Researcher: The target is an HTH arsR-type domain-containing protein from Halobacteria: MADWQDDERLNATDKDILELLEAGRETRGSLVDNIGKHETTISPRLKWLREWGYVRYYHEPTGLYELADDQ

The starting nanobody, numbered sequentially along its chain, is: QVQLQESGGGLVQAGGSLRLSCAASGSIFILSRMGWYRQAPGKQRELVAHSFLRGVAIYADSVKGRFTISRDNAKNTVYLQMNSLKPEDTAVYYCNAVRNVGADGNVDYWGQGTQVTVSS

A model of the two together, with the target as the first chain:
């Protein structure tokens, strides 16, 4: 699996997102609901996690994310 | 202050089952994660399972298919159903709960632990 647990750029919210995505695909709304943080906290982290290559869309029109398990 | 009280541990034969409970008291805070870690003598504490607010569960590979975590948010209580127990599951099981602090922070709370002993 990715080495994200040791990446010092990642905050607590990032690590929760990545753990959730290891278990299955999630939308922004389901991440908000599971983590219990506001969407204004979650959305920027999803953008950075996508930029950093940890997260990708599984299906962009529905906003469904998955772990970018690039090898 | 949040206090976690575990119950349900004990001695059981291999192949048996136990159900652990952990109730959080002294808090009106939302606990974003609740779960279980375990520590056997001479070993490091390891994740067993935890559950996010809406029930997404994370399990250690060693317990997948045998253990099931659930939570009752109205009671601030998390449960661990442990089936098909093996001697290797013998450990002190610690309840853990996490509270969000601001945008980027968390605070962890820990119980005192409950012993699970699985005899062969």
């Amino acid at each position: 699996m990715a080495d994200w647990q040791d990446d010092e750029r990642l905050n607590a919210t990032d690590k929760d997102i990545l753990e959730l995505l290891e278990a299955g695909r999630e939308t922004r709304g389901s991440l908000v609901d599971n983590i219990g943080k506001h969407e204004t906290t979650i959305s920027p982290r999803l953008k950075w996690l996508r930029e950093w290559g940890y997260v990708r869309y599984y299906h962009e029109p529905t906003g469904l994310y998955e772990l970018a398990d690039d090898q | 202050q949040v206090q976690l009280q575990e119950s349900g541990g004990g001695l059981v034969q291999a192949g048996g089952s136990l159900r652990l409970s952990c109730a959080a008291s002294g808090s009106i805070f939302i606990l974003s994660r609740m779960g279980w870690y375990r520590q056997a003598p001479g070993k490091q504490r390891e994740l067993v399972a935890h559950s996010f607010l809406r029930g997404v569960a994370i399990y250690a590979d060693s317990v997948k298919g045998r253990f099931t975590i659930s939570r009752d948010n109205a009671k601030n209580t998390v449960y661990l159903q442990m089936n098909s127990l093996k001697p290797e599951d013998t450990a002190v099981y610690y309840c853990n709960a996490v509270r969000n602090v601001g945008a980027d922070g968390n605070v962890d709370y820990w119980g005192q632990g409950t012993q699970v002993t699985v005899s062969s």

How does it sit?

Modeller: All structures and outcomes here are computed, not measured. In CDR1, Arg33 forms salt bridges with the target's helical Asp16 and Glu19. In CDR2, His50 hydrogen-bonds to Glu19, while Phe52, Leu53, Arg54 and Val56 gather around the target's Asn34. CDR3 reaches the target's Asn11, Thr13, Ile35 and Lys37.

Researcher: Is a mutant with Phe52 to Leu and Asp104 to Phe likely to gain or lose affinity?

Modeller: Likely to lose a great deal. Phe52 lay against the target's Asp16, Leu20 and Asn34, and Asp104 hydrogen-bonded to its Asn11. With a smaller side chain at 52 and no polar group at 104, no reliable pose emerges.

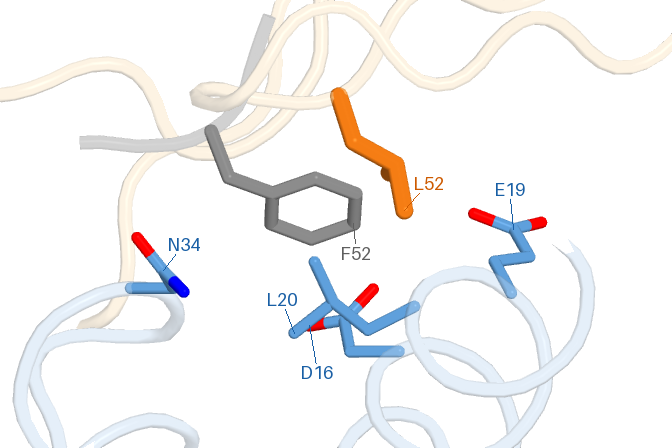
Phe52 to Leu near Asp16, Leu20 and Asn34, with the old side chain gray, the new orange and target residues blue. The close-ups each come from a single predicted structure, whose polar contacts are dashed; the text counts only contacts that most of the models share.

Researcher: How does Ser32 to Leu with Gly55 to Thr compare with the starting design?

Modeller: It is predicted to fall far short. Both original residues only graze the target around Asn34, and the mutant cannot be placed confidently. Larger side chains may not fit there.

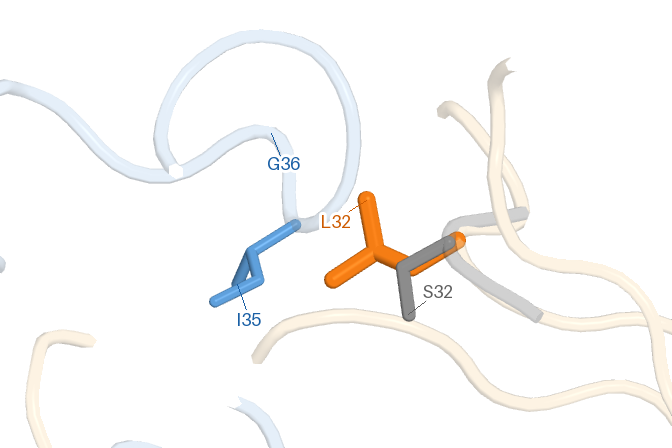
Ser32 to Leu beside the target's Ile35 and Gly36.

Researcher: With Arg33 to Leu and Asn106 to Val, does it hold on as well?

Modeller: No, far less well in the model, and its position is uncertain. Leucine cannot replace arginine's salt bridges to the target's Asp16 and Glu19. That seems the likelier cost, since Asn106 made little contact.

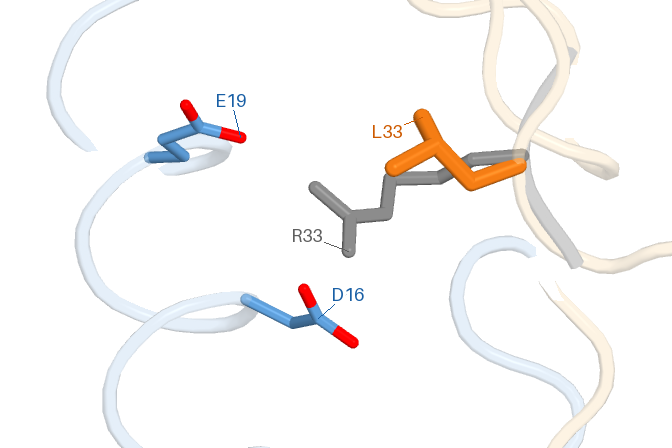
Arg33 to Leu, overlaid on the earlier pose, by the target's Asp16 and Glu19.

Researcher: Is Arg33 to Tyr with Leu53 to Tyr an upgrade?

Modeller: No, a large predicted downgrade, with no dependable pose. The positive charge at 33 goes again, and a bulky ring replaces Leu53, which rested on the target's Asn34 and bonded to it backbone to backbone.

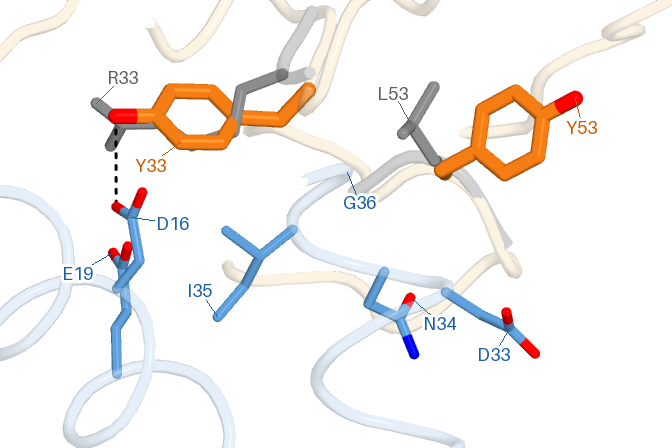
Arg33 to Tyr and Leu53 to Tyr near the target's Asp16, Glu19 and Asn34.

Researcher: Does Arg54 to Lys with Asn106 to Gln compromise binding?

Modeller: No, it is a predicted improvement, and both edits carry forward. Lys54 keeps arginine's contacts with the target's Asp33 and Asn34, while the longer Gln106 settles against its Ala12. Elsewhere, the binder's Ser32 gains a hydrogen bond to Ile35's backbone, His50 leans on Glu19 and Ile58 reaches Ala23. Neither edit can be credited alone.

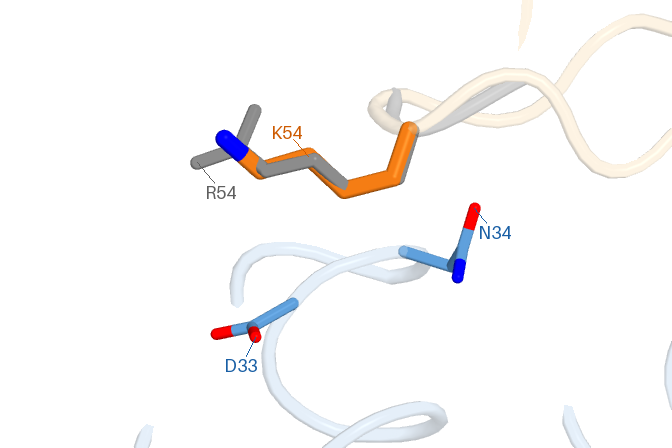
Arg54 to Lys beside the target's Asp33 and Asn34.

Researcher: Should His50 to Lys with Leu53 to Trp gain or lose affinity?

Modeller: It should lose heavily. Lys50 turns a hydrogen bond with the target's Glu19 into a salt bridge, and Trp53 keeps leucine's contacts. But the binder's Ser32 loses its bond and Ile58 leaves Glu19 and Ala23, suggesting a disturbed fit.

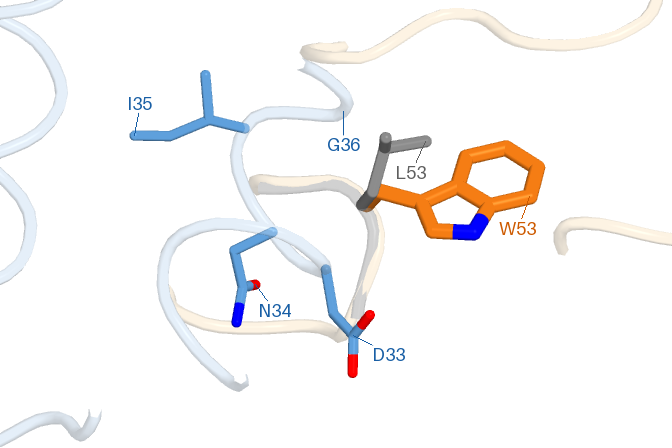
Leu53 to Trp along the target's Asp33 to Gly36.

Researcher: How does Val56 to Arg with Ile58 to Glu compare with the best design so far?

Modeller: Far below it in predicted affinity, without a convincing pose. Val56 covered the target's Leu20 and Asn34, and Ile58 its Glu19 and Ala23. Charges probably suit this partly hydrophobic patch poorly, especially a glutamate beside Glu19.

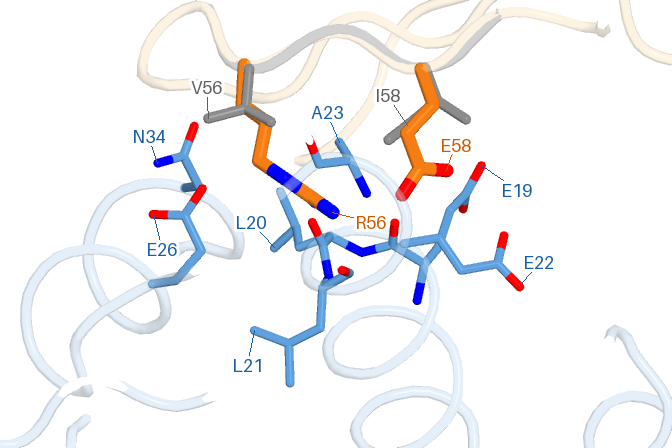
Val56 to Arg and Ile58 to Glu, overlaid on the earlier pose, near the target's Glu19, Leu20 and Ala23.

Researcher: Does it hold on as well with His50 to Tyr and Val56 to Ile?

Modeller: No, the modelled hold is weaker. Tyr50 still hydrogen-bonds to the target's Glu19, and Ile56 additionally reaches its Glu26. However, the binder's Ile58 loses its packing, perhaps displaced by larger neighbours.

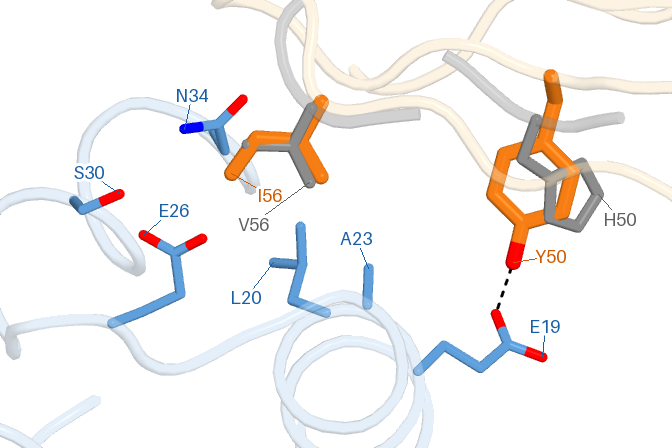
His50 to Tyr and Val56 to Ile near the target's Glu19, Leu20 and Glu26.

Researcher: Is Ser32 to Ile with Phe52 to Tyr an upgrade?

Modeller: No, a predicted downgrade. Tyrosine's hydroxyl adds hydrogen bonds to the target's Asp16 and Glu19. Ile32 presses against the target's Ile35 where serine hydrogen-bonded, and the binder's Ile58 slips off Ala23. Bulk at 32 may be the problem.

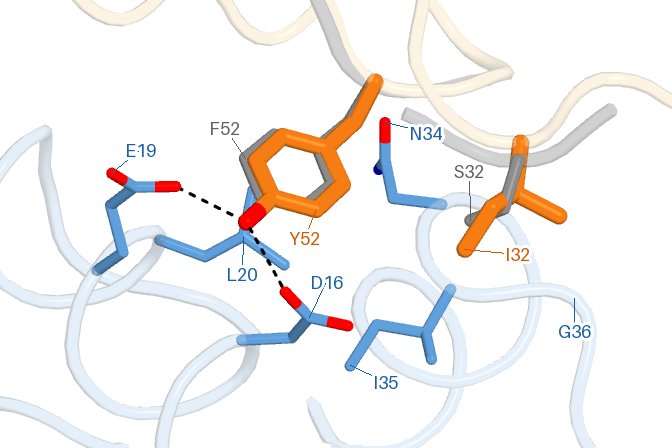
Ser32 to Ile and Phe52 to Tyr near the target's Asp16, Glu19 and Ile35.

Researcher: Does Phe52 to Tyr with Lys54 to Gln compromise binding?

Modeller: No, predicted binding improves, and both edits are kept. Tyr52 again bonds to the target's acidic pair, its ring still on Leu20 and Asn34. Gln54 preserves lysine's contacts, so these evidently need no positive charge. The hydroxyl is a plausible source of the gain, which casts more suspicion on Ile32 in the previous mutant.

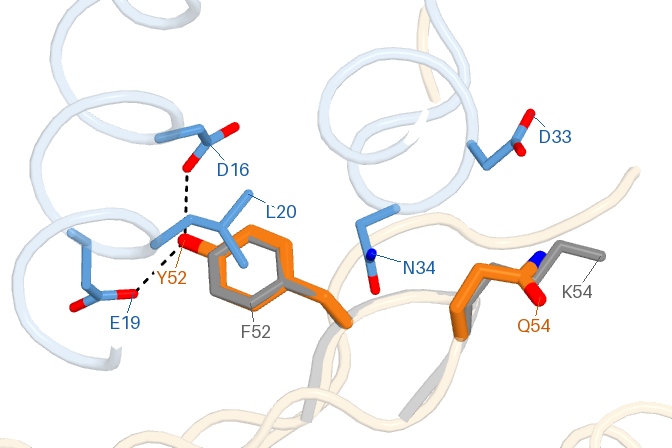
Phe52 to Tyr and Lys54 to Gln near the target's Asp16, Glu19 and Asn34.

Researcher: Is affinity likely to rise or fall with Leu53 to Phe and Gly105 to Ile?

Modeller: Likely to fall. Phe53 retains the contacts with the target's Asn34, but Ile105 finds no lasting partner where glycine brushed Lys37. The binder's Asn100 also loses a bond to Gly36's backbone, so CDR3 may have shifted.

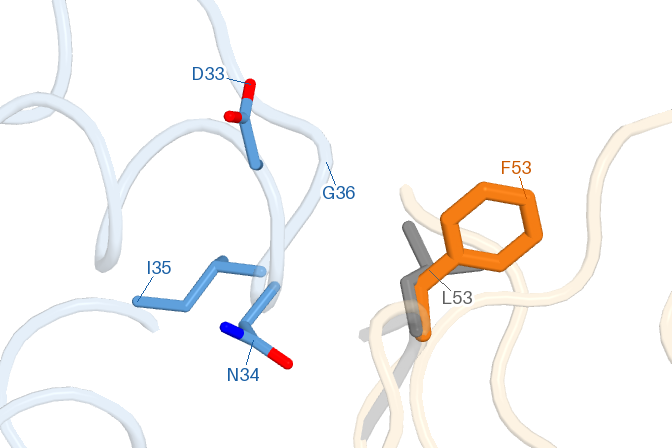
Leu53 to Phe beside the target's Asn34 and Ile35.

Researcher: Where does His50 to Arg with Gln54 to His stand against the best design so far?

Modeller: It trails by a wide predicted margin. Arg50 gains a salt bridge to the target's Glu19, but His54 stops packing on its Asn34, keeping the backbone bond, and the binder's Gln106 leaves Ala12. As with Lys50, a new salt bridge does not guarantee a better design.

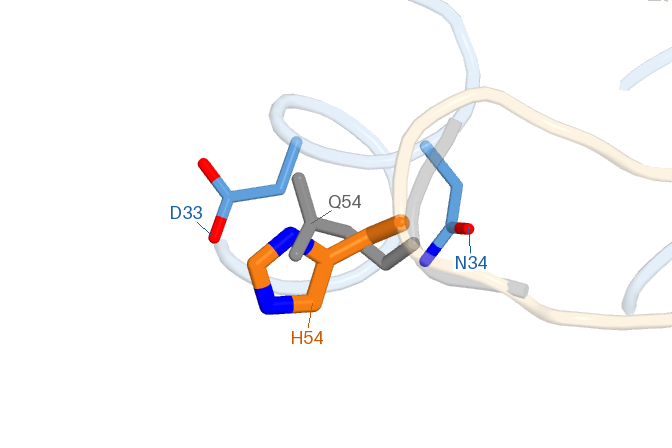
Gln54 to His beside the target's Asp33 and Asn34.

Researcher: Does the hold survive Ser32 to Ile with Tyr52 to Arg?

Modeller: It is expected to weaken sharply, and no clear pose appears. Arginine could complement the target's Asp16 and Glu19, but lacks the ring that covered Leu20 and Asn34. The suspect Ile32 is also back.

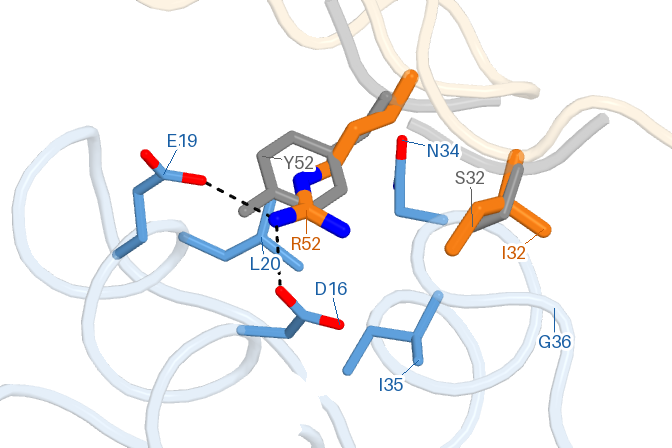
Ser32 to Ile and Tyr52 to Arg near the target's Asp16, Glu19, Leu20 and Ile35.

Researcher: Is Ser32 to Gly with Ile58 to Val an upgrade?

Modeller: Yes, a predicted upgrade, and both edits stay. Gly32 gives up the bond to the target's Ile35, Val58 keeps Glu19 but not Ala23, and the binder's Gln106 leaves Ala12. These losses don't explain the gain, though they show that serine's bond is dispensable.

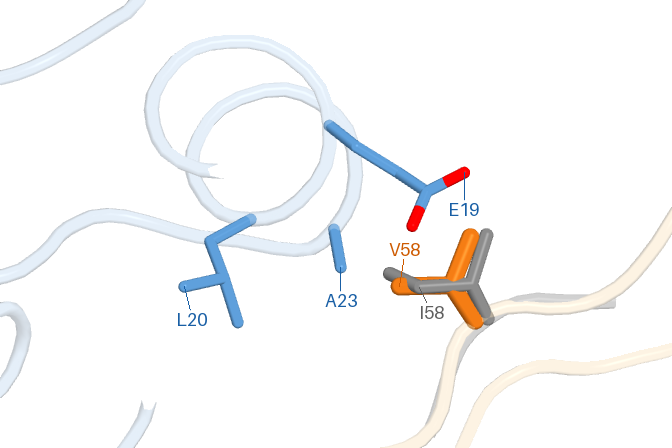
Ile58 to Val near the target's Glu19, Leu20 and Ala23.

Researcher: Does Gly55 to Asp with Gly105 to Tyr compromise binding?

Modeller: Yes, severely by prediction, leaving the placement unresolved. These glycines only skimmed the target's Asn34 and Lys37, so they may matter by allowing backbone shapes that other residues resist.

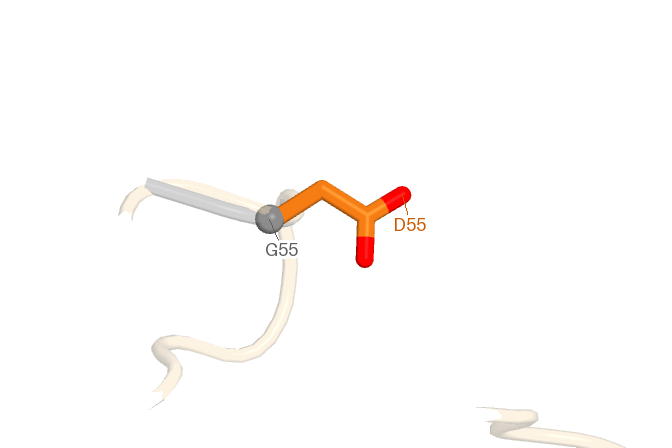
Gly55 to Asp, overlaid on the earlier pose, with no target residue close enough to draw.

Researcher: Would Tyr52 to Glu with Leu53 to Ile gain or lose affinity?

Modeller: A large loss is expected, with no trustworthy pose. Glutamate replaces tyrosine's ring and hydrogen bonds with a charge that probably repels the target's Asp16 and Glu19. Isoleucine, branched near the backbone, might also disturb Leu53's bond to Asn34.

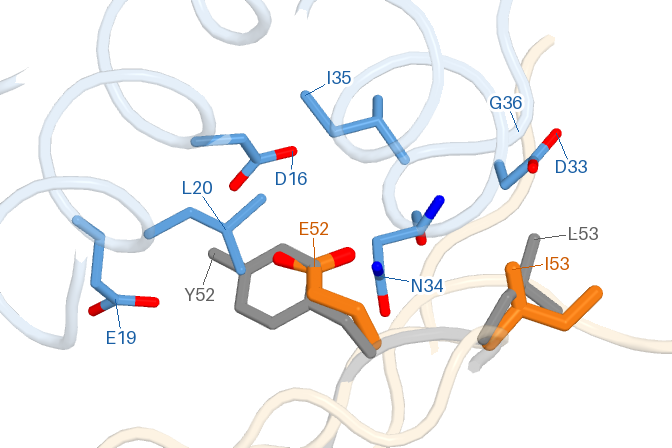
Tyr52 to Glu and Leu53 to Ile, overlaid on the earlier pose, near the target's Asp16, Glu19 and Asn34.

Researcher: Which design is best overall?

Modeller: The one carrying Gly32, Tyr52, Gln54, Val58 and Gln106, which has a confidently modelled interface and is predicted to bind far better than the start: QVQLQESGGGLVQAGGSLRLSCAASGSIFILGRMGWYRQAPGKQRELVAHSYLQGVAVYADSVKGRFTISRDNAKNTVYLQMNSLKPEDTAVYYCNAVRNVGADGQVDYWGQGTQVTVSS

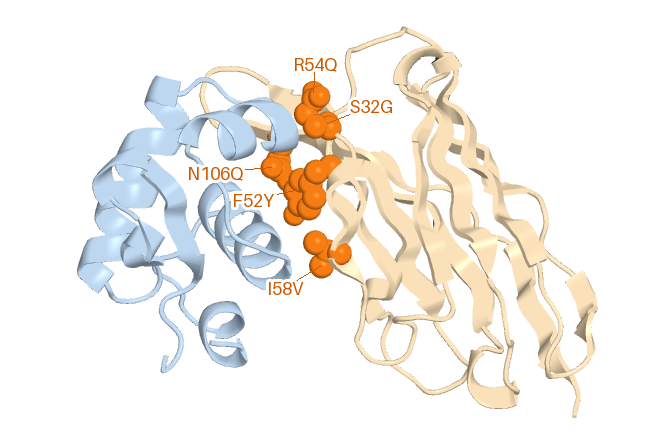
The final complex, target pale blue and binder pale orange, with changed side chains as orange spheres.

Researcher: What does this target want from a binder?

Modeller: The predictions favor meeting its Asp16 and Glu19 with Arg33 for charge, His50 for a hydrogen bond, and Tyr52 for both hydrogen bonds and a ring over the target's Leu20 and Asn34. Asn34 also takes backbone bonds from the binder's Leu53 and Gln54, while compact, hydrophobic Val56 and Val58 rest on Leu20 and Glu19 respectively. In CDR3, polar Asn100, Asp104 and Gln106 engage the target's loop around Lys37, with Asp104 forming a salt bridge.

They disfavor removing the charge at 33 or the ring at 52, replacing His50 or Leu53, putting charges at 56 and 58, and adding bulk at 32, 55 or 105. Because edits came in pairs, these preferences for single positions remain inferences.